# Substitutions in a minibinder against a cobalt-precorrin-6B methyltransferase

The target is bacterial cobalt-precorrin-6B C(15)-methyltransferase (decarboxylating).

Target sequence: MKDELFLRGENVPMTKEAVRALALSKLELHRASHLIDVGAGTGSVSIEAALQFPSLQVTAIERNPAALRLLDENRQRFACGNIDILPGEAPMTITGKADAVFMGGSGGHLTALIDWAMGHLHPGGRLVMTFILQENLHSALAHLAHIGACRMDCVQLQLSSLTPLGAGHYFKPNNPVFVIACQKEENHVRDI

Starting binder: LYYDSSFFDDYEADYYYDLKYYEGLFEYYIEKFRKEYGLPDDGDYSLDSLDDEEAKAFFYWLYKERGYSKNFARSQYKALMKRRYQ

Predicted structure:
């Protein structure tokens, strides 16, 4: 979905189209019943997931009142009845477990957030995180290795967009975004 | 005004103590709530402008019509009642 389809606030960050598309692919939502979107912001990840997978339940966690209003307005615009808006900040108590967790930033306490996300995943559940800061990327990779997360992959996404400049055009680069995807260990099959 | 009377029954576990943090958000929604149901508009959109029955209807409407989580709506109603009567 194009970024321009979403209502935005001046101080409400949004996961942009290219990063959002890659993150949604890495979440493997075609097999999921429940997605938790941590720090949903404008709701772009939650809404695109809900529209692609009408049977998916989405829990959109957002703390910021301005972002909550935008998330509500965007949810209404796209008629996403399968999104549940949960004001708050992870780590927090939520009911049940998910098949996928997305985190578009950390704010702080990254290792506690990863442990919380893993605790709320079913076995074989997917965790996808995005980072712009190298220090946070390094800490996430180290902690995921320490706790034995499966099927780890990490990519650096660099995008340049064709942009008007005077009478001509140039390719304006975005800041790089790092995308980590991993999986919670599956239960061992005992019946075979 | 409508709310499911059982929605708030037996909910004891999780106070959302950040009622003041979301006060501006509730004022925004109370204005919309009154307009939607044709309630009197005296320009006071504070939580205190709602009596106990109106507060039940408002937090149920946040859940039912605005897509806010059931646990959030229940916890904020309970936090408001605690603030009023304790």
């Amino acid at each position: 979905m194009k970024d321009e389809l979403f209502l935005r606030g001046e101080n409400v960050p949004m996961t942009k189209e290219a990063v959002r598309a890659l993150a949604l692919s890495k979440l493997e939502l075609h097999r999921a019943s429940h997605l938790i979107d941590v720090g949903a912001g404008t709701g772009s990840v939650s809404i695109e997931a809900a529209l692609q997978f009408p049977s998916l339940q989405v829990t959109a966690i957002e703390r910021n009142p301005a972002a909550l209003r935008l998330l509500d307005e965007n949810r209404q615009r796209f008629a996403c009845g399968n999104i549940d808006i949960l004001p708050g900040e992870a780590p927090m108590t939520i009911t049940g477990k998910a098949d996928a967790v997305f985190m578009g930033g950390s704010g702080g306490h990254l290792t506690a957030l990863i442990d919380w996300a893993m605790g709320h995943l079913h076995p074989g559940g997917r965790l996808v995180m995005t980072f712009i800061l190298q220090e946070n990327l390094h800490s996430a990779l180290a902690h995921l290795a320490h706790i034995g997360a499966c099927r780890m992959d990490c990519v650096q996404l660099q995008l340049s967009s064709l942009t008007p400049l005077g009478a001509g055009h140039y390719f304006k680069p975005n800041n790089p975004v790092f995308v980590i995807a991993c999986q919670k260990e599956e239960n061992h099959v005992r019946d075979i | 005004l409508y709310y499911d009377s059982s929605f708030f029954d037996d909910y004891e576990a999780d106070y959302y103590y950040d009622l003041k943090y979301y006060e501006g958000l509730f004022e925004y929604y109370i204005e919309k709530f009154r307009k939607e149901y044709g309630l009197p508009d005296d320009g006071d959109y504070s939580l205190d402008s709602l009596d106990d029955e109106e507060a039940k209807a408002f937090f149920y409407w946040l859940y039912k019509e605005r897509g806010y989580s059931k646990n959030f709506a229940r916890s904020q109603y309970k936090a408001l009642m605690k603030r009023r009567y304790q």

All structures and outcomes described here are model predictions, and none comes from an experiment.

## Phenylalanine 72 to lysine

Binder Phe72, in helix 3, rests against target Pro87. With lysine there, the variant scores far below the starting design. No reliable pose emerges, probably because a flexible, charged chain replaces a ring suited to proline's nonpolar surface.

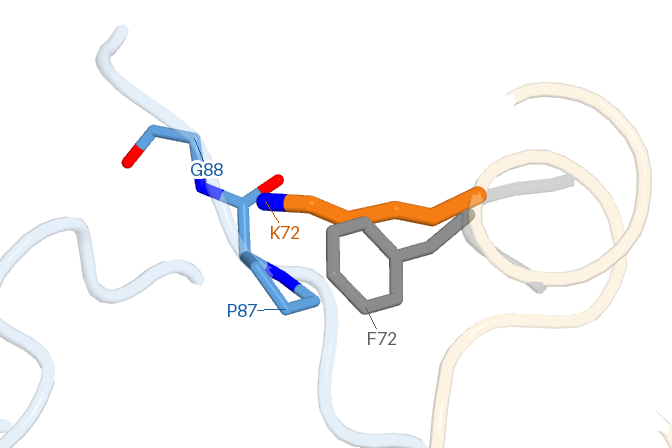
Phenylalanine 72 to lysine, overlaid on the earlier pose, with the old side chain gray, the new one orange and target Pro87 and Gly88 blue. The close-ups each come from a single predicted structure, whose polar contacts are dashed; the text follows the consensus of the predictions, so the two can differ.

## Tyrosine 29 to tryptophan

In helix 1, binder Tyr29 touches and hydrogen-bonds to target Asp72. Tryptophan brings a large predicted loss. The binder cannot be placed with confidence, suggesting that the bulkier indole cannot reproduce the hydroxyl's approach to the carboxylate.

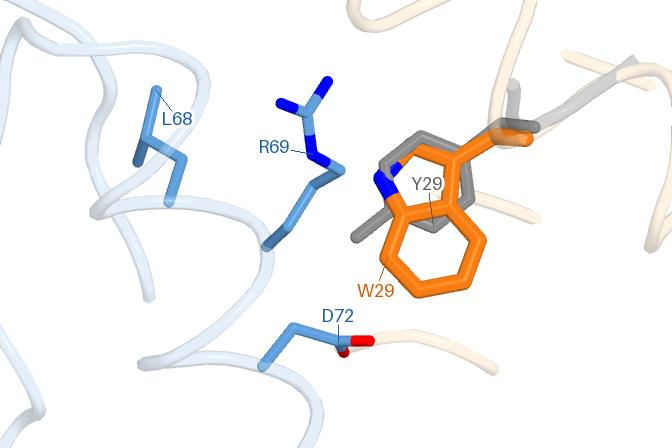
Tyrosine 29 to tryptophan, with target Leu68, Arg69 and Asp72.

## Tyrosine 21 to aspartate

Binder Tyr21, in helix 1, hydrogen-bonds to target Arg63 and lies against both it and Pro65. The aspartate variant ranks far lower. Its pose is uncertain; although aspartate can pair with arginine, it is probably too short and polar to cover this patch.

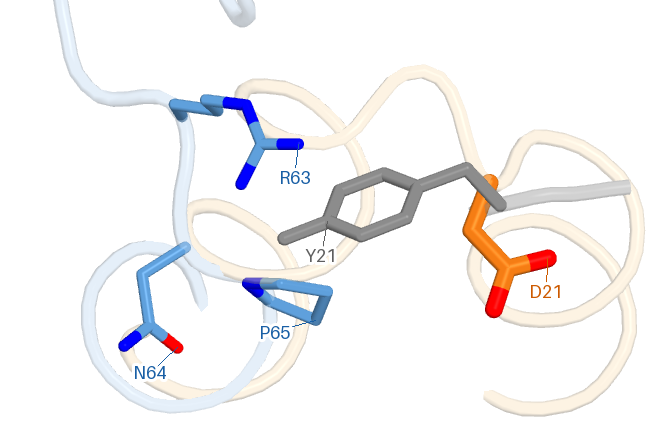
Tyrosine 21 to aspartate, overlaid on the earlier pose, with target Arg63, Asn64 and Pro65.

## Leucine 25 to phenylalanine

From helix 1, binder Leu25 nestles among target Pro65, Leu68 and Arg69. Phenylalanine is expected to reduce affinity sharply. Of those partners it keeps only Leu68, and binder Tyr21 and Tyr22 lose some packing. Despite new contacts elsewhere, the rigid ring seems a poor fit for leucine's niche.

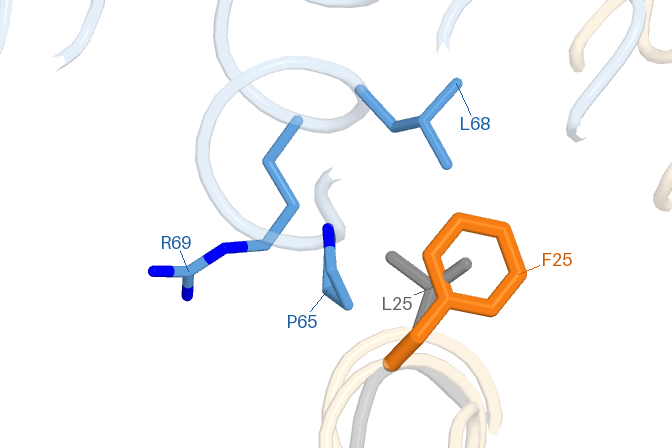
Leucine 25 to phenylalanine, with target Pro65, Leu68 and Arg69.

## Phenylalanine 72 to leucine

Leucine replaces the binder ring that meets target Pro87. This variant underperforms badly in silico and has no dependable pose. Hydrophobicity alone appears insufficient here, and a flat aromatic face may be what matters.

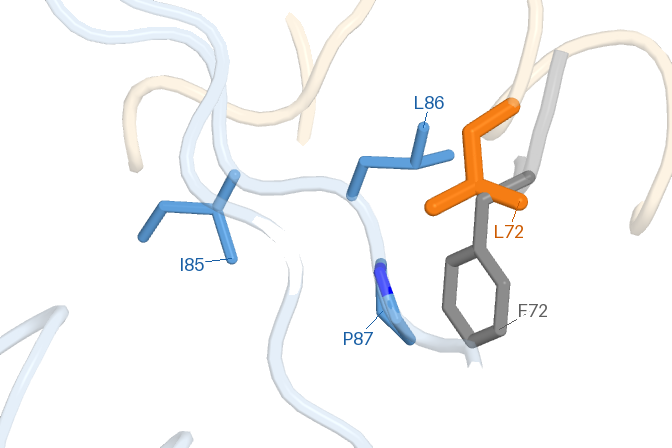
Phenylalanine 72 to leucine, overlaid on the earlier pose, with target Ile85, Leu86 and Pro87.

## Tyrosine 68 to histidine

Binder Tyr68, in the loop after helix 2, covers target Ile85 and Pro87. Histidine ranks far lower, leaving the binding mode unresolved. Its smaller, more polar ring probably shields these nonpolar residues less well.

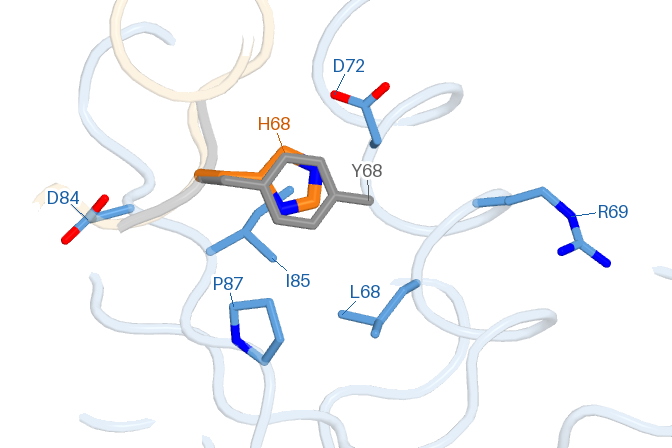
Tyrosine 68 to histidine, with target residues including Leu68, Ile85 and Pro87.

## Serine 69 to lysine and phenylalanine 72 to methionine

Binder loop residue Ser69 shares a backbone hydrogen bond with target Ile85 and touches Leu86, while binder Phe72 meets target Pro87. Together, lysine and methionine produce a large predicted loss. No convincing complex forms. Removing the ring is a plausible cause, but neither substitution is tested alone.

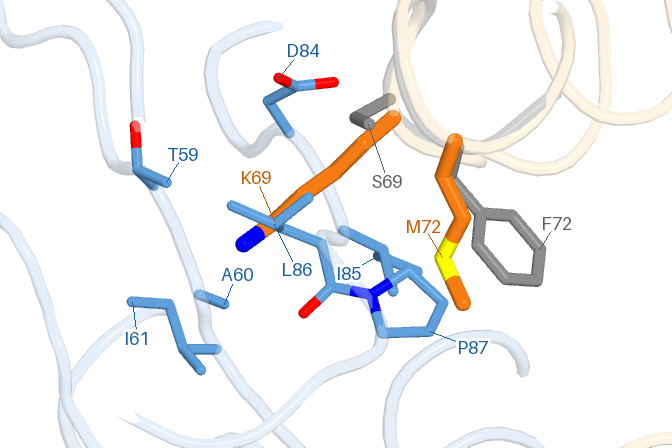
Serine 69 to lysine and phenylalanine 72 to methionine, overlaid on the earlier pose, with target residues including Asp84 through Pro87.

## Arginine 66 to histidine and glycine 67 to aspartate

Binder Arg66, in helix 2, forms salt bridges with target Asp72 and Glu73, and binder loop residue Gly67 bonds backbone to backbone with target Ile85. The double variant scores far below the start, which remains the running best.

Binder His66 hydrogen-bonds to target Asp72 and Gln76, while binder Asp67 keeps the backbone bond and adds a salt bridge to target Arg75. These may not repay the loss of arginine's charge or glycine's backbone freedom, though the two effects cannot be separated.

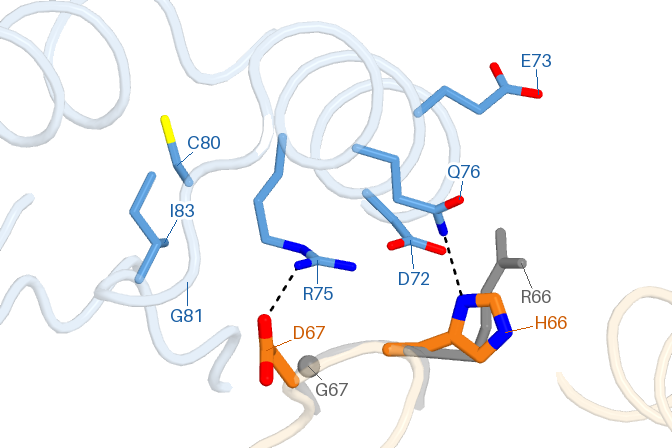
Arginine 66 to histidine and glycine 67 to aspartate, with target residues including Asp72, Glu73, Arg75 and Gln76.

## Serine 69 to glutamine

Binder Ser69 pairs with the backbone of target Ile85 and contacts Leu86. Glutamine outperforms it in silico, and this variant becomes the running best. Gln69 keeps both interactions and also reaches target Asp84, so its greater length may cover the strand more fully.

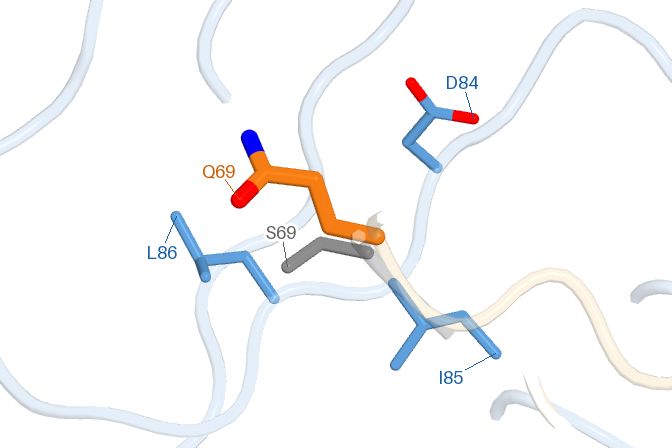
Serine 69 to glutamine, with target Asp84, Ile85 and Leu86.

## Tyrosine 68 to methionine

Methionine replaces the binder loop ring spanning target Ile85 and Pro87. The predicted loss is large. Met68 holds only Ile85, the binder shifts, and its Tyr22 and Leu25 lose contact with target Pro65. Taken with the histidine variant, this suggests that tyrosine's broad ring helps seat the binder.

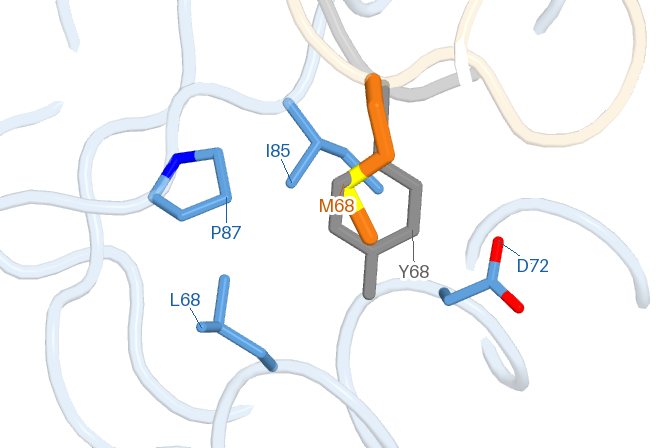
Tyrosine 68 to methionine, with target Leu68, Asp72, Ile85 and Pro87.

## Glutamate 65 to glutamine and phenylalanine 72 to aspartate

Binder Glu65, in helix 2, hydrogen-bonds through its backbone to target Gln76, and binder Phe72 sits on target Pro87. The pair of substitutions ranks far lower and yields no trustworthy pose. Glutamine could make the same backbone bond, so a charge replacing the ring is the likelier, though unproven, cause.

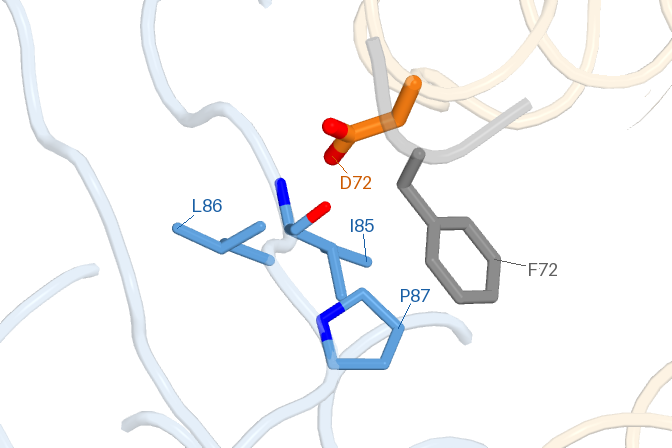
Phenylalanine 72 to aspartate, overlaid on the earlier pose, with target Ile85, Leu86 and Pro87.

## Tyrosine 22 to methionine

Binder Tyr22, in helix 1, hydrogen-bonds to the target backbone at Arg63 and Gly88 and touches target Pro65, Leu68 and Pro87. Methionine is expected to reduce affinity. Only the Pro87 contact survives, probably because methionine has neither the hydroxyl nor the breadth to link these sites.

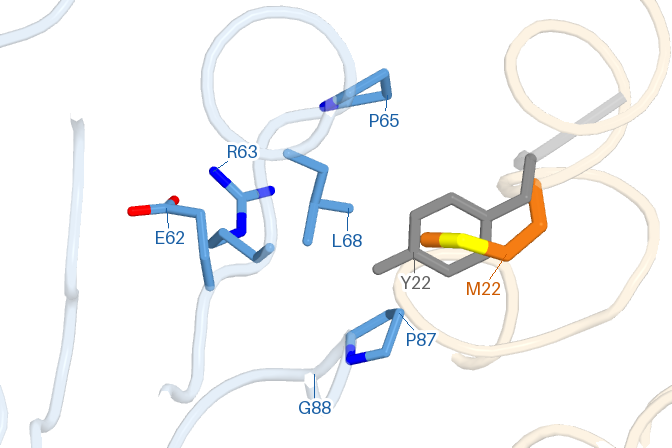
Tyrosine 22 to methionine, with target residues including Arg63, Pro65, Leu68, Pro87 and Gly88.

## Phenylalanine 72 to tyrosine

This substitution adds a hydroxyl to the binder ring lying on target Pro87. The variant scores above the running best and replaces it. Binder Tyr72 touches target Leu86 as well as Pro87, apparently extending the aromatic contact that every other replacement here removes.

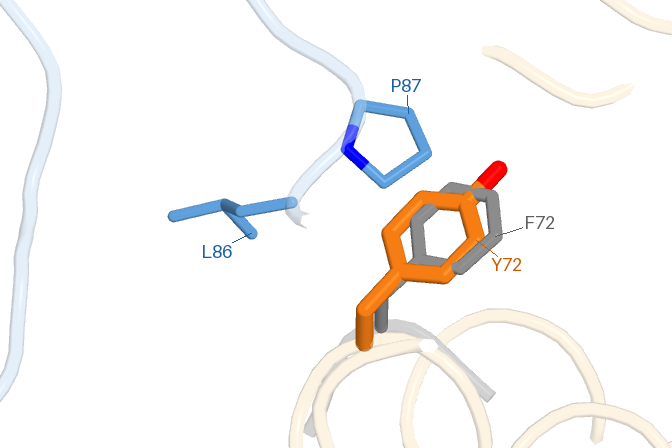
Phenylalanine 72 to tyrosine, with target Leu86 and Pro87.

## Tyrosine 28 to phenylalanine

In helix 1, binder Tyr28 leans on target Arg69 and hydrogen-bonds to target Glu73. Phenylalanine ranks about level and is not carried forward. The ring still meets Arg69, so the lost hydrogen bond seems to contribute little.

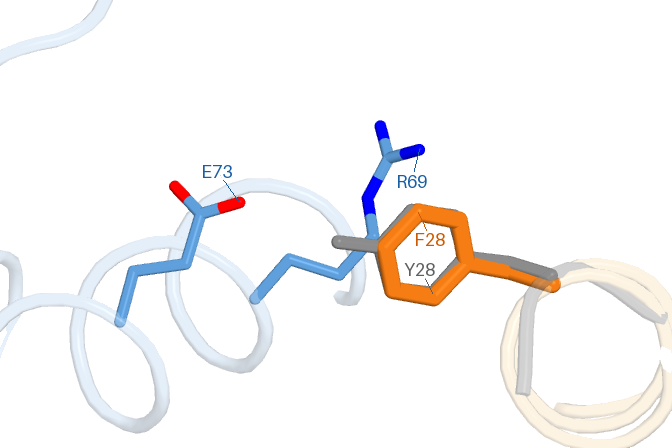
Tyrosine 28 to phenylalanine, with target Arg69 and Glu73.

## Tyrosine 17 to isoleucine and glutamine 76 to leucine

Neither binder Tyr17, in a loop, nor binder Gln76, in helix 3, touches the target consistently. Isoleucine and leucine together give a predicted gain, and both enter the running best.

The new residues also lack lasting target contacts. Elsewhere, binder Tyr28 gains a hydrogen bond to target Asp72 and binder Arg66 reaches target Gln76, while binder Tyr22 releases target Pro87 and Gly88. These mixed changes do not explain the gain, and neither substitution can take sole credit.

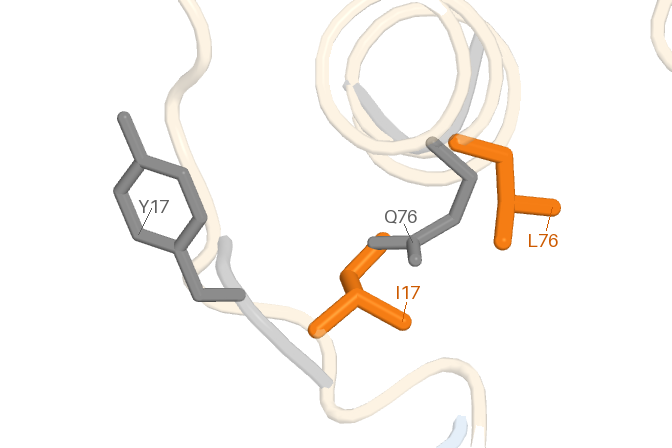
Tyrosine 17 to isoleucine and glutamine 76 to leucine, with no target residue near enough to draw.

## Tyrosine 15 to phenylalanine

Binder loop residue Tyr15 contacts target Leu86, Met92 and Thr93 and hydrogen-bonds to the Thr93 backbone. With phenylalanine, predicted affinity is essentially unchanged, so tyrosine stays. Phe15 loses Thr93 but retains Leu86 and Met92, and binder Tyr22 regains target Pro87. The ring likely matters more than its hydroxyl.

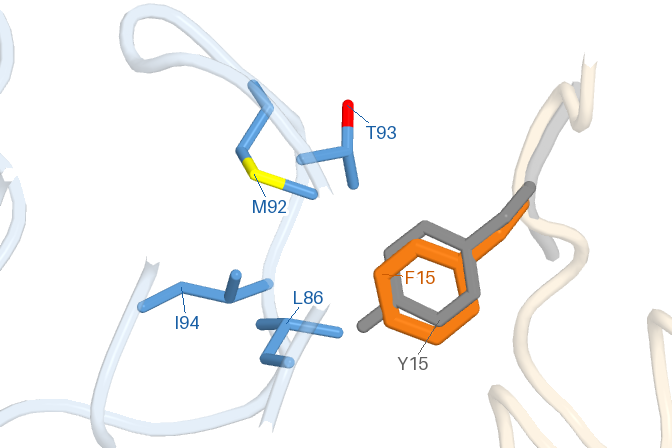
Tyrosine 15 to phenylalanine, with target Leu86, Met92, Thr93 and Ile94.

## Glutamine 69 to serine

Binder Gln69, now bonded to the backbone of target Ile85 and touching Leu86, reverts to serine. The variant underperforms in silico. Serine makes the same local contacts, so these do not explain the difference. Binder Tyr15 and Tyr28 lose hydrogen bonds while other contacts appear, hinting that glutamine's advantage is indirect.

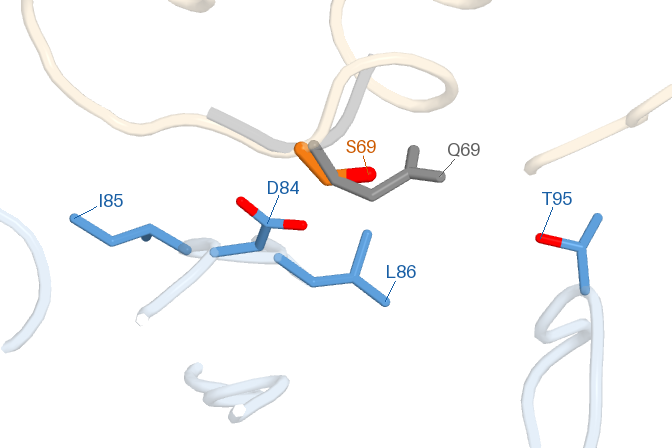
Glutamine 69 to serine, with target Asp84, Ile85, Leu86 and Thr95.

## The resulting design and what the predictions favor

The overall best combines tyrosine 17 to isoleucine, serine 69 to glutamine, phenylalanine 72 to tyrosine and glutamine 76 to leucine. It ranks far higher than the start and has a confidently predicted interface.

Final binder: LYYDSSFFDDYEADYYIDLKYYEGLFEYYIEKFRKEYGLPDDGDYSLDSLDDEEAKAFFYWLYKERGYQKNYARSLYKALMKRRYQ

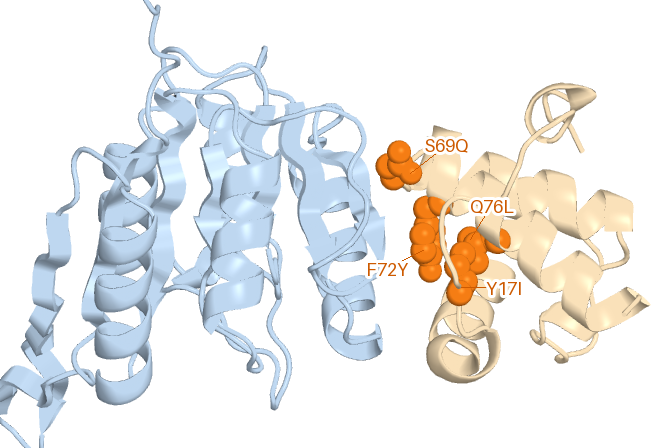
The final complex, with the target pale blue, the binder pale orange and side chains that differ from the start as orange spheres.

The predictions favor a binder that engages two neighboring surfaces. Against the target's Arg63 loop and the following helix, they favor tyrosines at binder positions 21, 22 and 29, which combine packing with hydrogen bonds, and a compact leucine at 25. Along the target's Ile85 to Pro87 strand, they favor backbone pairing by binder Gly67 and Gln69, with tyrosines at 68 and 72 covering nonpolar side chains. Binder Arg66 supplies a salt bridge to target Asp72.

Binder positions 15 and 28 each accept tyrosine or phenylalanine, and Ile17 and Leu76 are favored as a pair. The predictions argue against a nonaromatic residue at binder position 72, bulkier replacements at 25 or 29, smaller or more flexible ones at 21, 22 or 68, and histidine with aspartate at 66 and 67.